# Fitting an antibody to a DUF3006 protein

A methionine on a short helix lies at the heart of this binding site, where both chains of the starting antibody meet it. The target is a DUF3006 domain-containing protein from Rossellomorea, and the binder is an antibody Fv. Every structure and outcome here comes from computation, not measurement.

Target sequence: MNSGKYTVDQIENGIALLLWREEEEVRKELPVSMFPFKVKEGDIIKVINSGGELKFTQLKEETEAARKKADDLLNKLINKNK

Starting antibody: VH: EVQLVESGGGLVQPGGSLRLSCAASGFSIRLDVIHWVRQAPGKGLEWVASIMTSLDVTSYADSVKGRFTISADTSKNTAYLQMNSLRAEDTAVYYCARQEFDTGSTPGSFFYYWGQGTLVTVSS VL: DIQMTQSPSSLSASVGDRVTITCRASQSTNGPVAWYQQKPGKAPKLLIYSTSNLESGVPSRFSGSRSGTDFTLTISSLQPEDFATYYCQQEGVFRLTFGQGTKVEIK

Structure prediction before any mutation:
């Protein structure tokens, strides 16, 4: 598992699908209970892999910025169709 | 029922190789962490290696790094420990153990299930 | 890496005694600890996970606690079936560290 930033793309039945932000074809699945914090879809997580020792960190500011960006785009599309 | 069955142990000479298998049933190993832990005769427990296939992560104890390789075949639901350049101090019962992550969205619950072990003897 | 120093290495006690086993972590940043019971010729059995949580089916006479870098397994009233070796383990996901073990003998 490469170190770097991952997006929590989906959560289904307690399993998170992570997309590596450097190359989104790289996908990883893990149980949400493996995180030391609660996660939800759209969260951006930093992963550090030190020789098989993983550390997870929430990137809250980056997550909020990404969500606002997605919300703004959606509102633009809805308003264009009115 | 969850079960782990180790196999492949036996007598081998120093410098030799052996491959252990950990066959799992009652669950898929893909989303769990599988560990190898060994116990030399009359000694304590020593962690050897771990794998999680869904994350493509392996980890090794310093005592075996470069000599042992952990792997898994999810289609056979089996983990493996390839042991090369064996030494007398590698003589032990080798256990595989399952670390399960089975608590929905709640962080921090882990369950450990152990196999019965397989004996590896490295002797002239 | 974290080292777990377990003490005592052995003890003898009578049925009904309170028994205390300690694991000391080498660093103050250590995470939680699991405790195992192992009887001769058997695989280890999980007793305590996440420092203080009792595994299902484990008698309530077993308990775990932490003070700083010291983790403690307590058997409040030793029973004949508690003759075994006990191991602490620093909990991790991909790297595990065990204490050296404590052999509990019944007088």

Numbering runs sequentially along each chain. HC and LC mark the antibody's heavy and light chains, and unprefixed residues belong to the target.

That methionine is M34, and it starts out against HC M52, HC L55, HC F101 and LC F94. Nearby, CDR-H2 hydrogen-bonds to the target's backbone, while HC R30 forms a salt bridge with E29. Each design is built on the best one so far, called the reference, and compared with it.

## 1. What do HC L55R and HC G108R do together?

The pair is predicted to diminish binding sharply, and no reliable complex emerges. In the reference, HC L55 nestles among M1, K28, L30 and M34, and HC G108 makes a backbone hydrogen bond with S33. A long, charged arginine could be awkward in either spot, so neither mutation can be singled out.

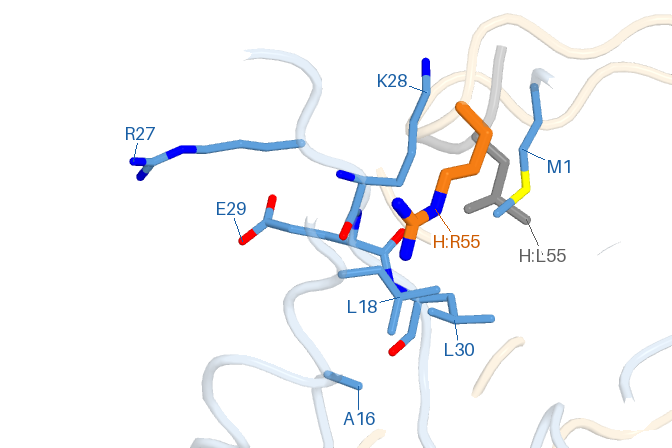
HC L55R overlaid on the earlier pose near M1, K28 and L30, with the old side chain gray, the new one orange and the target's residues blue. These views use one predicted model apiece and draw its polar contacts as dashes; only those that persist from model to model count as bonds in the text.

## 2. What about HC L55I with HC G108V?

Predicted binding is about the same, so the reference stays. HC I55 keeps the backbone bond to M1 but loses touch with L30 and M34. In CDR-H3, HC V108 trades glycine's hydrogen bond for contact with S33 and M34, while HC S54 draws closer to E29. The gains and losses may cancel.

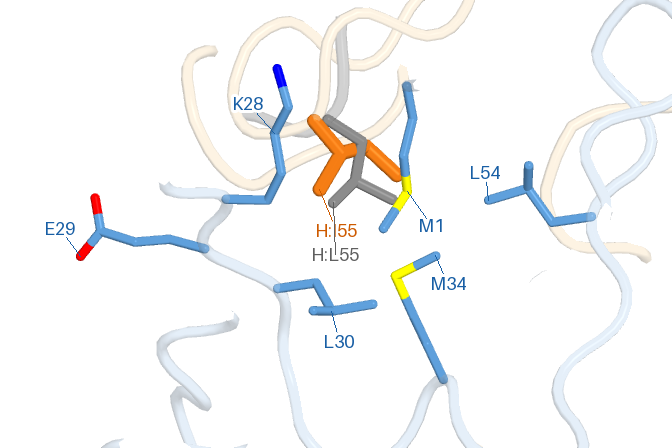
HC L55I with M1, K28, L30 and M34.

## 3. How does HC T58R with HC S59G fare?

This design is predicted to diminish binding greatly, and its placement is uncertain. HC T58 only grazes G51 and G52, but HC S59 rests on G52 and hydrogen-bonds to the backbone of G51. Losing the serine hydroxyl or adding arginine's bulk could each upset this fit.

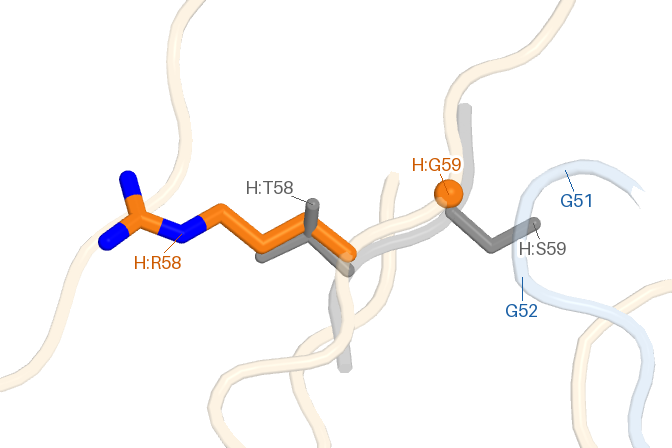
HC T58R and HC S59G overlaid on the earlier pose beside G51 and G52.

## 4. What happens with HC S105D?

HC S105D is predicted to diminish binding by a wide margin. The serine, in CDR-H3, brushes V32 and K38, whereas the aspartate brushes P36 and forms no salt bridge with K38. HC S59 gains a bond to G52, but HC L55 loses M34 and LC F94 loses G52. These scattered changes do not fully explain so large a drop.

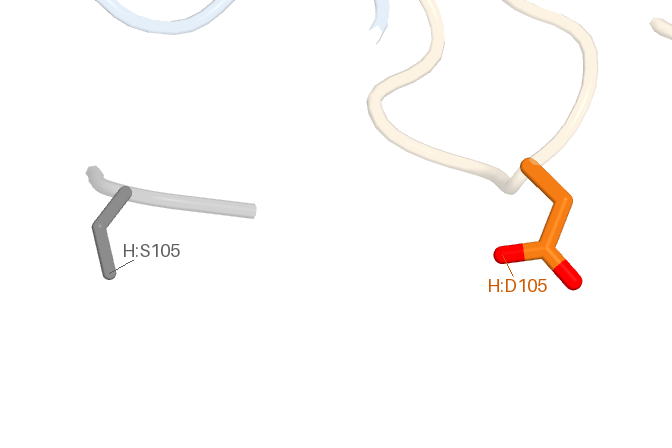
HC S105D, with the old binder laid onto the new pose and no target residue close enough to draw.

## 5. What does LC R95I change?

LC R95I is predicted to boost binding, and this design becomes the reference. In CDR-L3, the arginine lies against E53 without a salt bridge. Isoleucine only skims G51, G52 and E53, yet HC S59 gains a hydrogen bond to the G52 backbone. A compact hydrophobic side chain may let the neighboring loops settle.

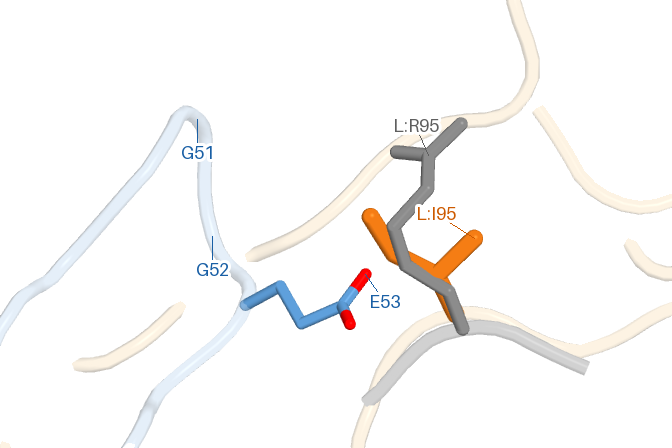
LC R95I beside G51, G52 and E53.

## 6. What is the effect of HC D56Y?

A steep fall in binding is predicted, with no dependable pose. In the reference, HC D56 makes a backbone hydrogen bond with M1 and a salt bridge with K28. Tyrosine removes the charge and adds a large ring, which may not suit this part of CDR-H2.

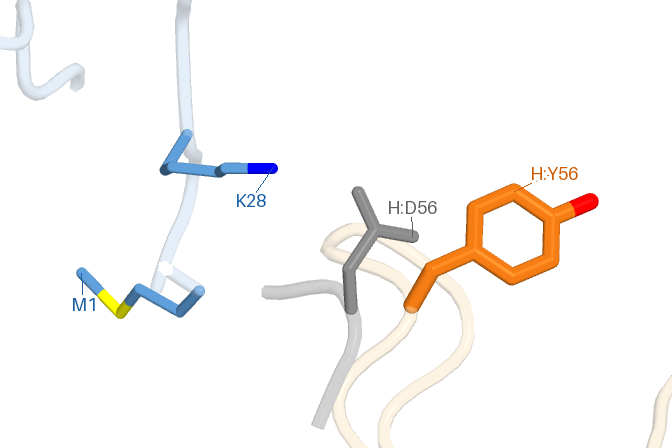
HC D56Y overlaid on the earlier pose near M1 and K28.

## 7. How does HC L55I do alone?

On its own, HC L55I is predicted to diminish binding. Isoleucine keeps leucine's contacts with M1, K28 and L30, and HC S54 again gains contact with E29, so no lost contact explains the result. Branching closer to the backbone may be a subtly poorer fit. The neutral outcome of design 2 came with a second mutation and a different reference.

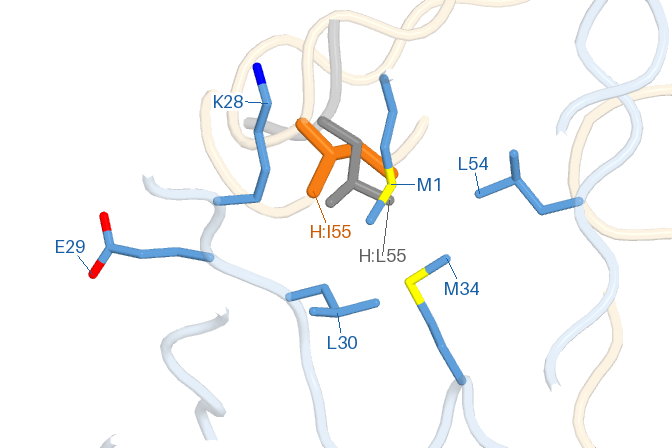
HC L55I among M1, K28, L30 and M34.

## 8. What comes of HC S54H with LC V93A?

Together they are predicted to diminish binding severely, and the complex cannot be modelled with confidence. HC S54 hydrogen-bonds to the backbone of E29, where a histidine ring may be too bulky. LC V93 has only a glancing contact with M34, and alanine offers less reach still. Either could contribute.

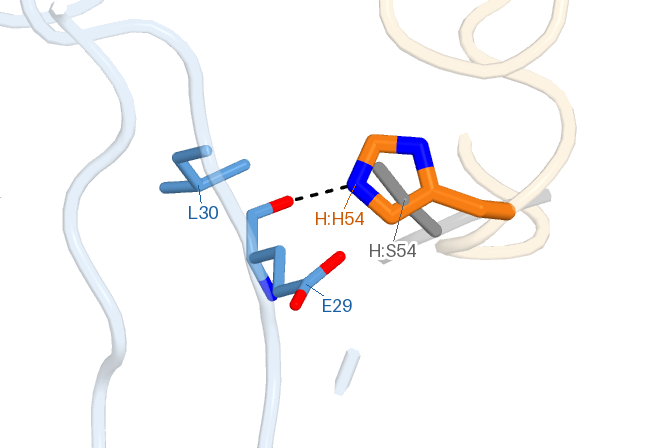
HC S54H next to E29 and L30.

## 9. What does HC F101K do?

HC F101K is predicted to diminish binding heavily, leaving no trustworthy pose. The phenylalanine, in CDR-H3, lies against M34. Aromatic rings pair well with methionine, and lysine probably fails because it replaces that flat, oily surface with a flexible, charged chain.

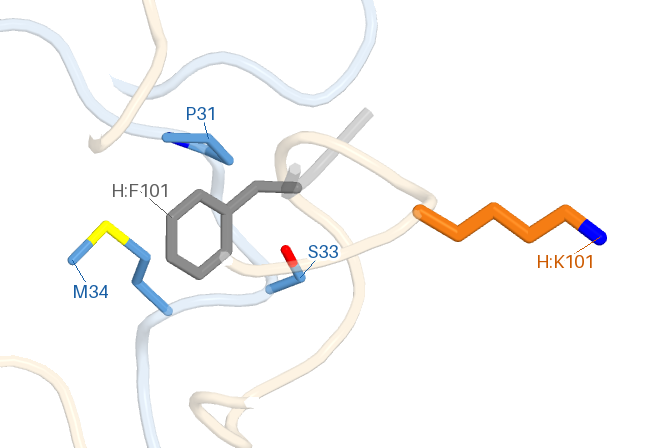
HC F101K overlaid on the earlier pose near P31, S33 and M34.

## 10. How does LC V93L compare?

LC V93L is predicted to boost binding and joins LC R95I in the reference. Where valine just grazes M34, leucine reaches F56 and adds a backbone hydrogen bond with E53. HC S54 also gains contact with E29. The extra length seems to let CDR-L3 engage the hydrophobic side of this target strand.

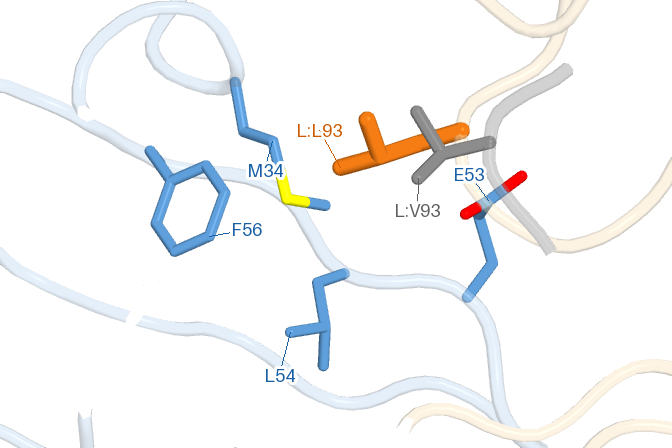
LC V93L with M34, E53, L54 and F56.

## 11. What does HC D56Y do on this reference?

It is again predicted to diminish binding sharply, with no convincing placement. This time HC D56 has its backbone bond to M1 but no salt bridge with K28. Loss of that bridge is therefore unlikely to be the whole story, and tyrosine's bulk or its effect on loop shape may matter.

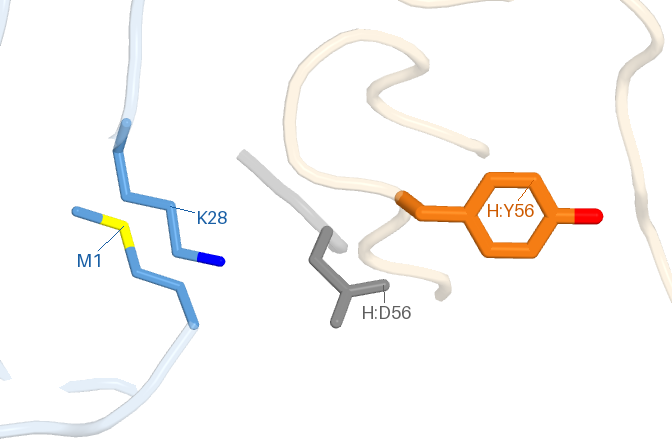
HC D56Y overlaid on the earlier pose beside M1 and K28.

## 12. Does HC T103I make a difference?

HC T103I leaves predicted binding essentially unchanged and is not kept. Neither threonine nor isoleucine makes lasting contact with the target from this CDR-H3 position, so the added hydrophobic surface apparently has no partner.

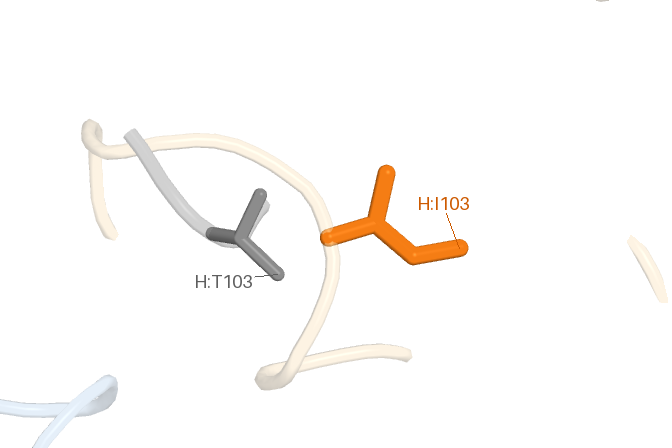
HC T103I, with no target residue close enough to draw.

## 13. What follows from HC S54Q?

HC S54Q is predicted to diminish binding markedly. Serine sits against E29 and hydrogen-bonds to its backbone. Glutamine loses that bond and only brushes K28 and E29, and the antibody shifts on the target. As design 8 also suggests, this spot seems to need a short side chain.

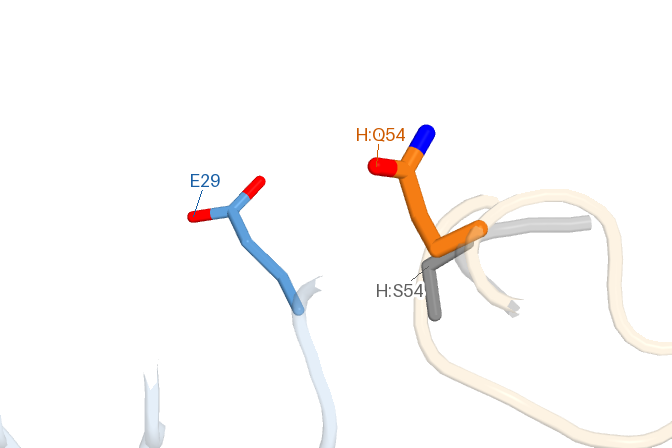
HC S54Q beside E29.

## 14. What about HC L55R with LC G92R?

The prediction is for greatly diminished binding, without a settled pose. HC L55 rests against M1 and L30, while LC G92 lightly touches E53. That nearby negative charge is evidently not enough to rescue the pair. Both designs containing HC L55R fare badly, though neither tests it alone.

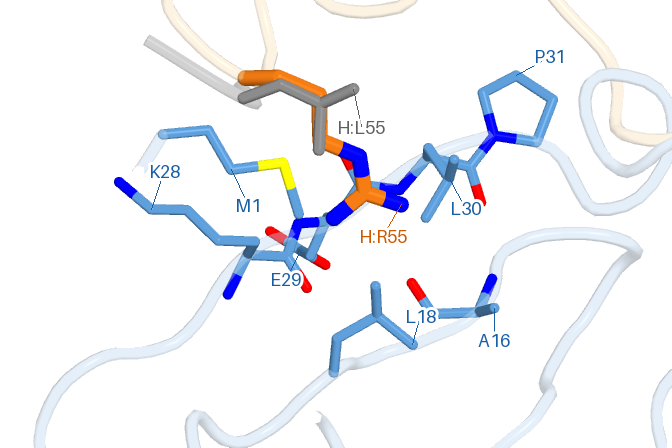
HC L55R overlaid on the earlier pose near M1, K28 and L30.

## 15. How does LC S52D fare?

Predicted binding hardly moves, and the reference stands. This CDR-L2 position has no persistent target contact as either serine or aspartate, so the new charge probably just faces solvent.

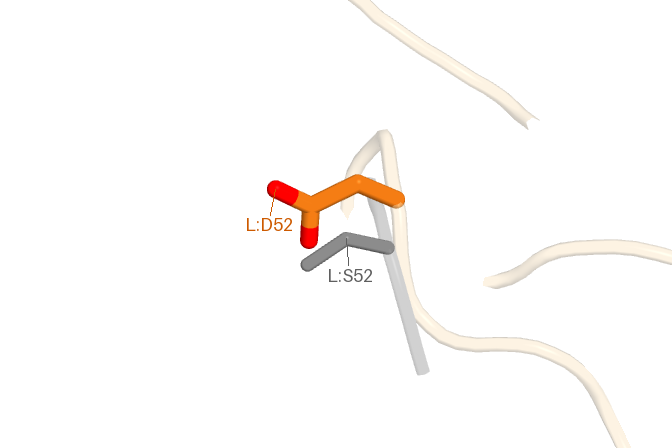
LC S52D, with no target residue within drawing range.

## 16. What happens with LC I95N?

LC I95N is predicted to diminish binding drastically, and no reliable pose remains. In this reference, LC I95 sits against G52 and E53 and makes a backbone hydrogen bond with E53. Asparagine is similar in size but polar, which suggests that isoleucine's hydrophobic character and shape matter here.

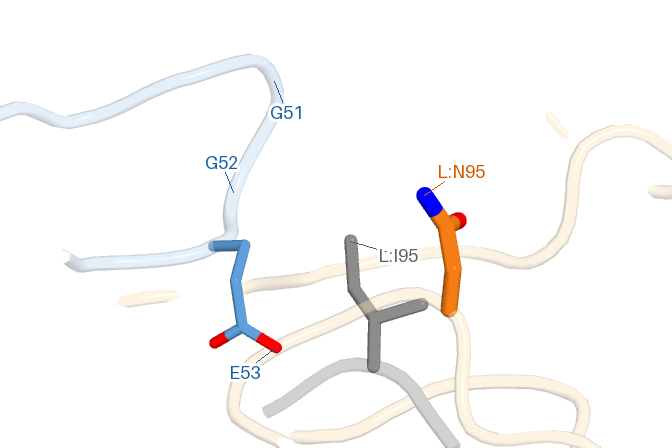
LC I95N overlaid on the earlier pose beside G51, G52 and E53.

## 17. What do HC S109L and HC Y112F do together?

The pair is predicted to boost binding, and both are kept. Neither original CDR-H3 residue makes steady target contact. Afterward, HC L109 just brushes S33 and HC F112 stays clear.

Elsewhere, HC L31 and HC F101 gain contact with P31, and HC L55 regains M34. HC M52 loses L30, HC S54 eases off E29, and HC P107 loses M34. The benefit may come indirectly through loop shape, and it cannot be assigned to either mutation.

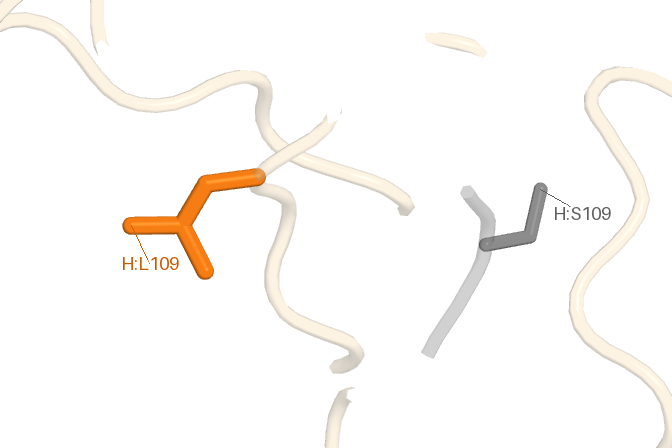
HC S109L, with the old binder laid onto the new pose and no target residue close enough to draw.

## What does this target want?

The best design carries HC S109L, HC Y112F, LC V93L and LC R95I. It is predicted to bind far better than the starting antibody, with a confidently modelled interface.

Final antibody: VH: EVQLVESGGGLVQPGGSLRLSCAASGFSIRLDVIHWVRQAPGKGLEWVASIMTSLDVTSYADSVKGRFTISADTSKNTAYLQMNSLRAEDTAVYYCARQEFDTGSTPGLFFFYWGQGTLVTVSS VL: DIQMTQSPSSLSASVGDRVTITCRASQSTNGPVAWYQQKPGKAPKLLIYSTSNLESGVPSRFSGSRSGTDFTLTISSLQPEDFATYYCQQEGLFILTFGQGTKVEIK

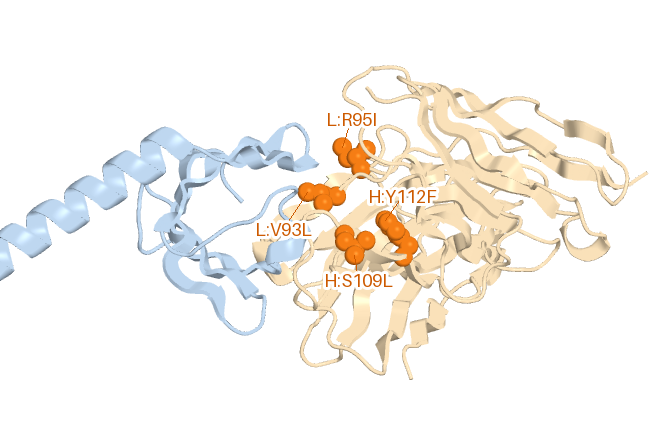
The final complex, with the target pale blue, the binder pale orange and the side chains that differ from the start as orange spheres.

The predictions favor hydrophobic cover around M34, supplied by HC M52, HC L55, HC F101, LC L93 and LC F94. Leucine is preferred to isoleucine at HC 55 and to valine at LC 93, where it also reaches L54 and F56. At LC 95, isoleucine beats both arginine and asparagine.

Around that core, the favored design grips the target's backbone. HC S54 bonds to E29, HC L55 and HC D56 to M1, HC S59 to G52, HC G108 to S33 and F35, and CDR-L3 to E53. HC R30 keeps its salt bridge with E29, and HC P107 rests on P36, F37 and K38, though neither was varied.

The predictions argue against bulky replacements for HC S54 or HC D56, against charge at HC 101 or HC 105 and, less certainly, against arginine at HC 55. Above all, they favor well-fitted hydrophobic side chains in the center and small polar ones where the loops meet the target's backbone.